Mutating a helical minibinder against Dyadobacter RteC

The binder covers a largely helical surface of the RteC protein from Dyadobacter. Aromatic and aliphatic side chains fill the middle of this patch, with charged residues and a loop around its edges.

Target sequence: MKSSSFFIEKANEYIAEIDRLTASYIPASSVREKPGHQELSDEISDLKLKIKLLFFEFEHGHLFVEKVTRASPGNGNINQVNDHLLVIFRRYLNLFIEHLQLYRE

The 80-residue minibinder lays two helices across the patch.

Starting sequence: SEEEEEEEVERRIRELYRRYREGVREVLREMQEIREQSGMSPYTTRFLATMFSSMMRDEFEAYVEAIEEEFEERLRELRQ

Structure prediction before any mutation:
Amino acid sequence: MKSSSFFIEKANEYIAEIDRLTASYIPASSVREKPGHQELSDEISDLKLKIKLLFFEFEHGHLFVEKVTRASPGNGNINQVNDHLLVIFRRYLNLFIEHLQLYRE
Amino acid sequence: SEEEEEEEVERRIRELYRRYREGVREVLREMQEIREQSGMSPYTTRFLATMFSSMMRDEFEAYVEAIEEEFEERLRELRQ
């Protein structure tokens, strides 16, 4: 079974990835016209999957997890959505860390 | 026309809502299966379901807001 420290470390790694993406793409005045828009959307989709897998692994510890559902209402075709998604993911990763700190073993 | 643009926005939002509802059902179904297979604590299961459902709701709302902002921008361009 993985420890709370492992999950906190991984969550912080994903937060750092979010901060790098935010610095790389979002300061542009017109994100919808920025080259690499599809690449950012792909990175965000990968990050979402990583976060879902991290949360699922926390529930099971060392238990086997057979399926992860990609549940998303959008596909990232709208540039402004990417900025909001990064903020949302960052917020939920911090909530996850706070939860783990309350239940440290 | 402005009416055509508004109808297109409504169509896009209805489609997003449908996908969001379906996605939430899939997550809840998966969590129920995991709970039954592993004997997972009800409190932990509720925490995860809340986290995923809240993320998906916030995503849906962000997409709706972006669509509405895009629509308002197009209206401004049309009115010039």

All structures and binding effects described here come from computation, not experiment. Each design mutates the best sequence so far, called the reference, and is compared with it.

1. F52V is a poorer predicted binder than the starting sequence. Phe52, on the binder's second helix, rests against target Lys52, Phe55 and Phe56. The variant cannot be placed reliably, and valine is probably too short to fill the ring's space.

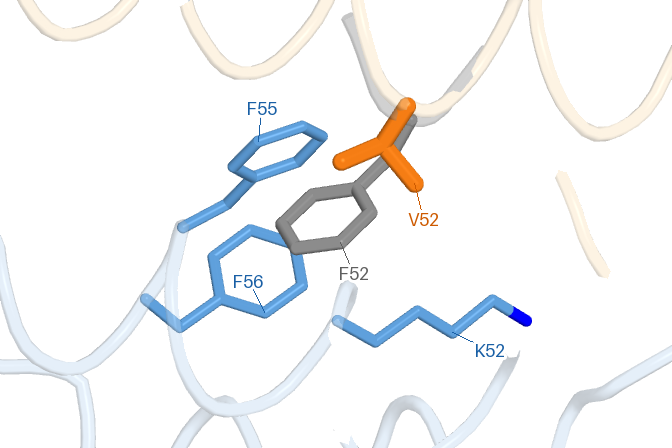
F52V beside target Lys52, Phe55 and Phe56, with the old side chain gray, the new one orange and target residues blue. Only one of the repeated predictions is pictured each time, with dashes for its possible hydrogen bonds; the text goes by what most predictions agree on, which may be fewer bonds.

2. L48A with E70Q is predicted to impair binding. On the second helix, binder Leu48 meets target Phe55 and Glu59, while Glu70 only grazes target Ile78. No dependable complex emerges. Losing leucine's nonpolar bulk is the likelier cause, though neither mutation is tested alone.

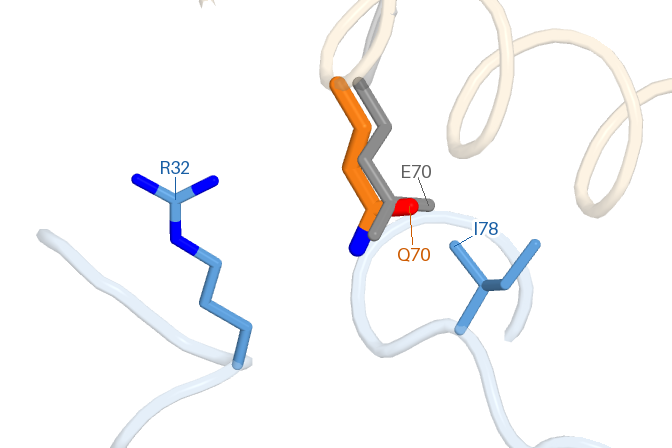
E70Q, overlaid on the earlier pose, near target Arg32 and Ile78.

3. I34G with M51L is superior by the score and becomes the reference. Glycine gives up most of the first-helix contact between binder Ile34 and target His60. On the second helix, Leu51 keeps methionine's target partners, Phe55, Tyr92 and Phe96. The less flexible leucine may suit this aromatic cluster, but the contacts do not explain the gain.

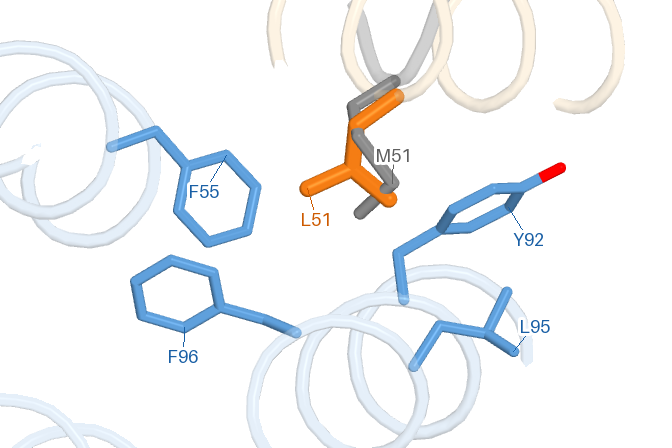
M51L among target Phe55, Tyr92, Leu95 and Phe96.

4. F47Y with E69Q is a far poorer predicted binder, with no trustworthy placement. Both sites are on the second helix, where Phe47 lies against target Phe96 and His99 and Glu69 brushes target Gln80. Tyrosine's added hydroxyl may be costly to bury.

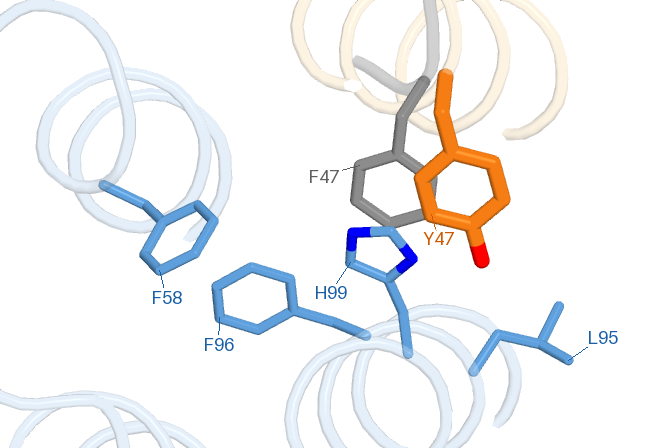
F47Y near target Phe58, Leu95, Phe96 and His99.

5. G34N with E59D is predicted to impair binding greatly. Binder Gly34 hardly reaches target His60, but binder Glu59, on the second helix, forms a salt bridge with target Lys48 and touches Leu85. The new contacts are uncertain; aspartate keeps the charge but may lack the reach.

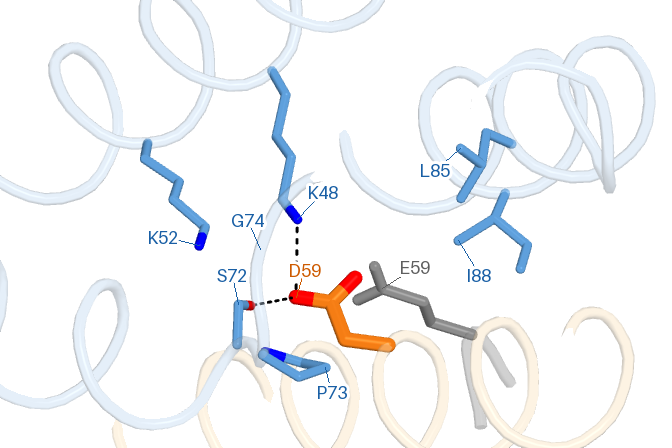
Binder E59D near target Lys48, Lys52 and Leu85.

6. M31Q, Q37Y, F47Y and L48F together are far inferior by the score and yield no convincing complex. On the first helix, Met31 contacts target Glu59 and Gln37 skims target Leu63. Binder Phe47 and Leu48 face the target's phenylalanines, so enlarging both could crowd the interface.

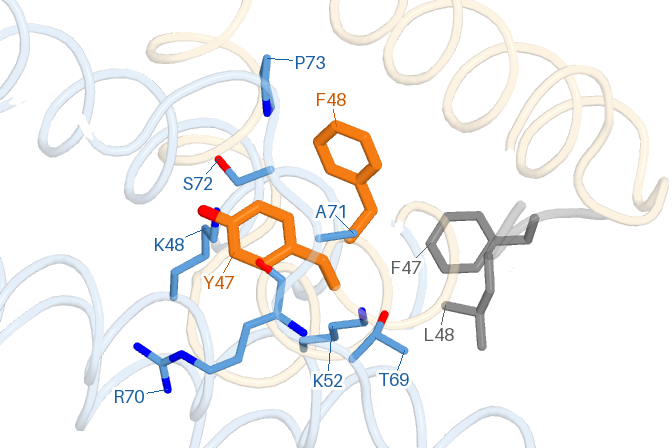
L48F and F47Y, overlaid on the earlier pose, with target Lys48, Lys52 and Thr69 through Pro73.

7. G23E, L48I and E68R are predicted to improve binding and are carried forward. Where Gly23 on the first helix has no steady partner, glutamate forms a salt bridge with target Lys48. Binder Ile48 retains target Phe55, Phe58 and Glu59 and adds Phe96. Position 68 makes no lasting contact before or after. The charge pair, isoleucine's different branching or both could account for the gain.

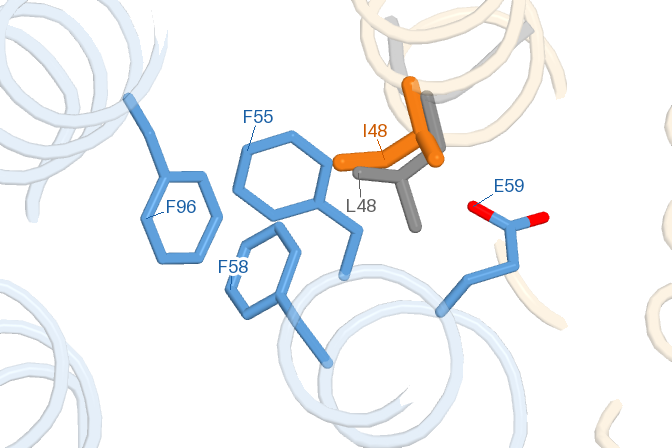
L48I against target Phe55, Phe58, Glu59 and Phe96.

8. E59D, Y63M and E73D give a much poorer predicted binder whose position is unresolved. Shortening binder Glu59 again risks its bridge to target Lys48, while methionine replaces a second-helix ring that covers target Val81 and Leu85. Binder Glu73, in only faint contact with target Arg32, seems less likely to matter.

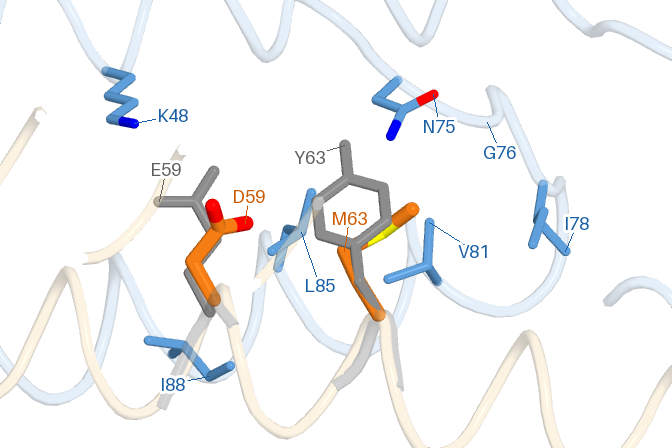
E59D and Y63M, overlaid on the earlier pose, near target Lys48, Val81 and Leu85.

9. M31L is a better predicted binder and becomes the reference. Binder Met31 at this stage contacts target Phe56, whereas leucine reaches both Phe56 and Glu59. Binder Thr44 also gains contact with target Glu59, suggesting that the branched side chain helps both helices settle there.

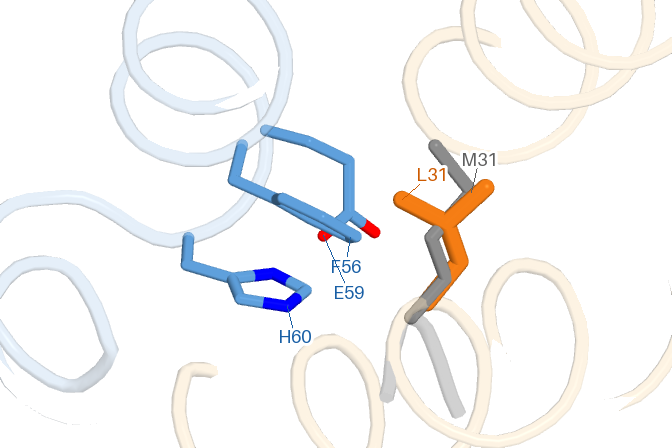
M31L beside target Phe56, Glu59 and His60.

10. F47Y, I48V and D58M are predicted to impair binding severely, leaving no reliable arrangement. Binder Asp58, on the second helix, forms a salt bridge with target Arg91 and a hydrogen bond with Tyr92, roles that uncharged methionine is ill suited to fill. The other mutations add polarity and remove bulk beside target Phe96, so all three may contribute.

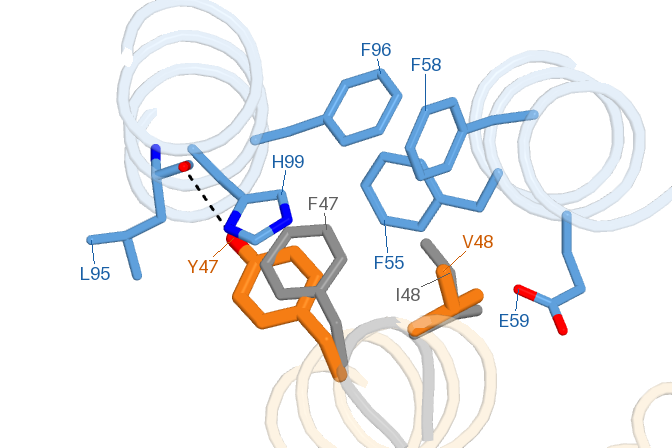
I48V and F47Y near target Phe55, Phe58, Phe96 and His99.

11. E30G, E33R, F47Y and Y63F are far inferior by the score, and their contacts cannot be assigned. In the reference, first-helix Glu30 leans on target Phe56 and Glu33 grazes target Lys67, while binder Tyr63 meets target Asn75, Ile78, Val81 and Leu85. Every design containing F47Y has fared much worse, which casts suspicion on it without isolating it.

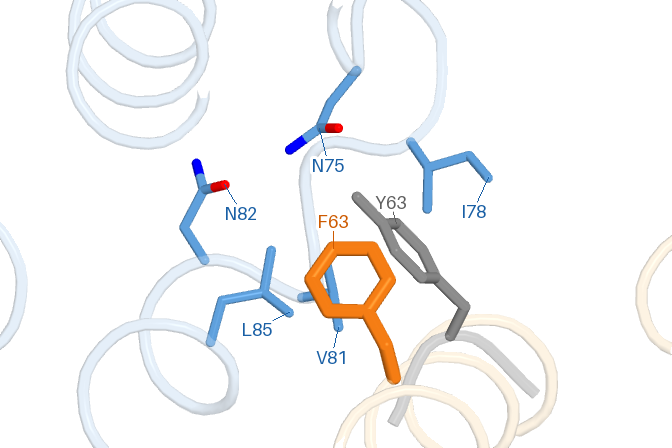
Y63F, overlaid on the earlier pose, near target Asn75, Ile78, Val81 and Leu85.

12. R19S leaves predicted binding about the same and is not kept. On the first helix, Arg19 just reaches target Gly74, and serine just reaches Pro73. Such marginal contact with the loop apparently contributes little.

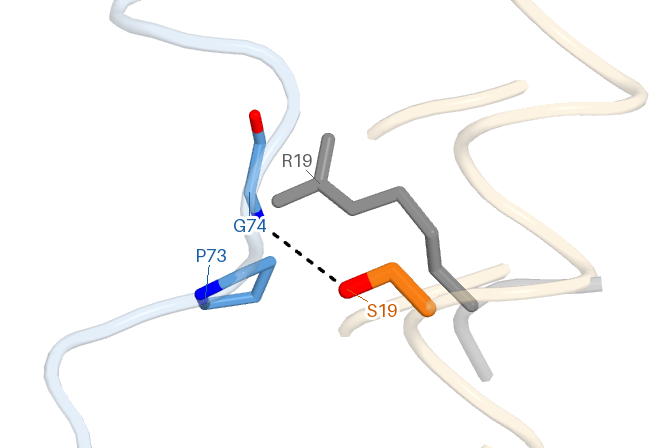
R19S near target Pro73 and Gly74.

13. R29E is roughly level by the score, so the reference stands. Neither side chain at this first-helix position steadily touches the target, which probably explains why even a charge reversal is tolerated.

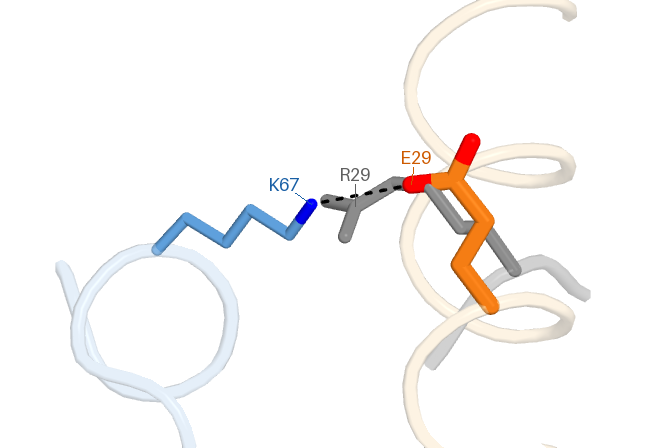
R29E shown with target Lys67.

14. F47I is a far poorer predicted binder. Binder Phe47 spans target Phe58, Phe96 and His99, but isoleucine keeps only His99. Binder Glu23 also loses a salt bridge to target Lys52, and binder Thr44 and Thr45 lose their packing against target Glu59. This single mutation suggests that the ring helps seat the wider interface, and that hydrophobicity alone is not enough.

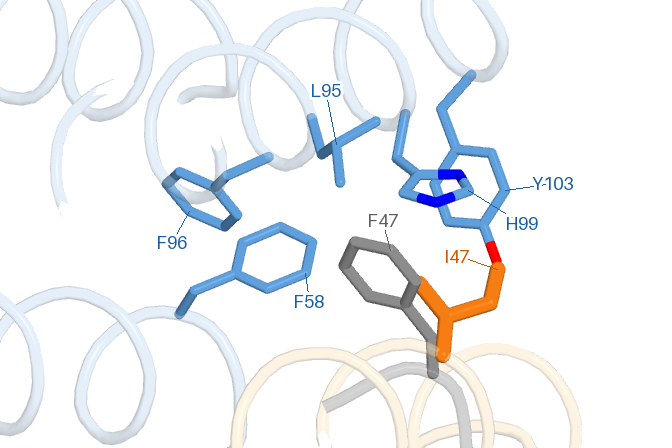
F47I near target Phe58, Phe96, His99 and Tyr103.

15. E30Q, T44Q, T45H and M56L are predicted to improve binding and enter the reference. Binder Gln30 keeps glutamate's contact with target Phe56 and adds backbone-mediated hydrogen bonds with His60 and Lys67. On the second helix, Gln44 trades packing against target Phe58 and Glu59 for a hydrogen bond to His99. Binder His45 preserves threonine's hydrogen bond to target Glu59, and Leu56 brushes target Lys48 where methionine had no steady contact. Binder Arg35 and Ser38 also gain hydrogen bonds with target Glu59. The richer polar network plausibly helps, though no single mutation can be credited.

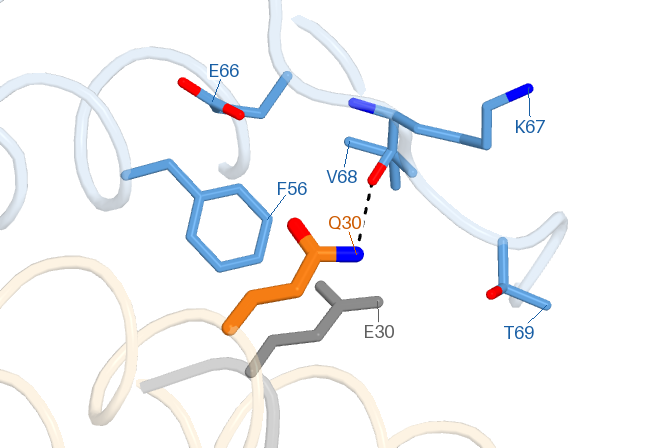
E30Q near target Phe56, Lys67 and Val68.

16. E23Y, L51V, A62R and Y63V are predicted to impair binding sharply, with no credible bound structure. Tyrosine removes the charge that pairs binder Glu23 with target Lys48 and Lys52. The valines shrink side chains facing the target's aromatic cluster and its Val81 and Leu85 patch. On the second helix, arginine may also be too large where Ala62 lightly touches target His84 and its neighbours.

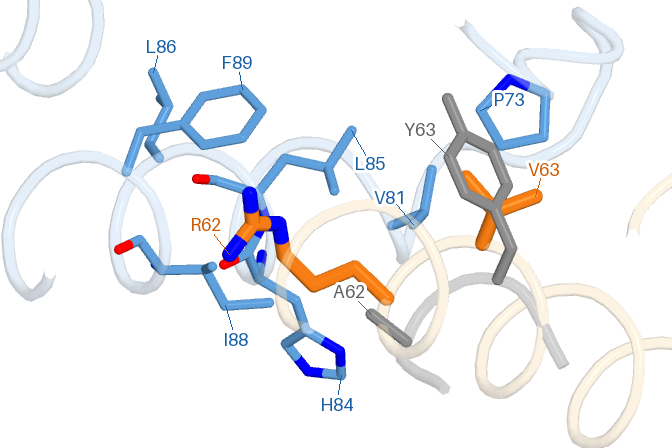
Y63V and A62R, overlaid on the earlier pose, near target Pro73, Val81, His84 and Leu85.

Design 15 is the best overall, a far better predicted binder than the start, with a confidently modelled interface. It carries G23E, E30Q, M31L, I34G, T44Q, T45H, L48I, M51L, M56L and E68R.

Final sequence: SEEEEEEEVERRIRELYRRYREEVREVLRQLQEGREQSGMSPYQHRFIATLFSSMLRDEFEAYVEAIREEFEERLRELRQ

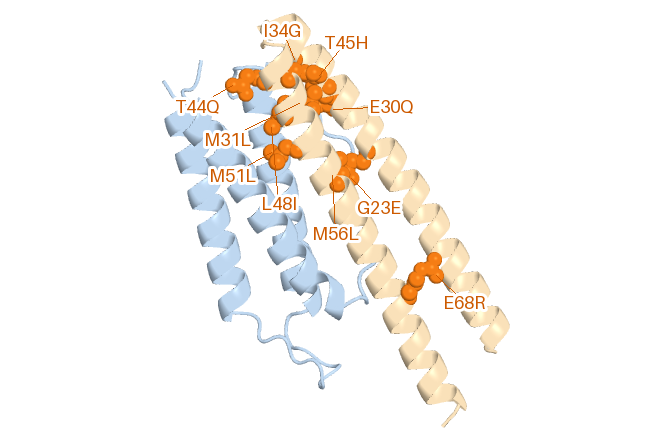
The final complex, with the target pale blue, the binder pale orange and side chains that differ from the start as orange spheres.

The predictions favor a closely fitted nonpolar core over target Phe55, Phe56, Tyr92 and Phe96. On the binder, this means phenylalanine at 47 and 52 and leucine at 31, each supported by a single mutation. Ile48 and Leu51 are supported only in combination with other changes, and the untested Met55 completes the modelled core.

Around it, the favored binder offers glutamates at 23 and 59 to target Lys48, with Glu23 also reaching Lys52, and aspartate at 58 to target Arg91 and Tyr92. It places hydrogen-bonding side chains at 30, 44 and 45, and tyrosine at 63 over target Val81 and Leu85. The predictions disfavor replacing the core rings with smaller branched side chains. With less certainty, because the mutations come in groups, they also disfavor tyrosine at 47, smaller residues at 48, 51 or 63, and shortening or neutralizing the salt-bridging acids.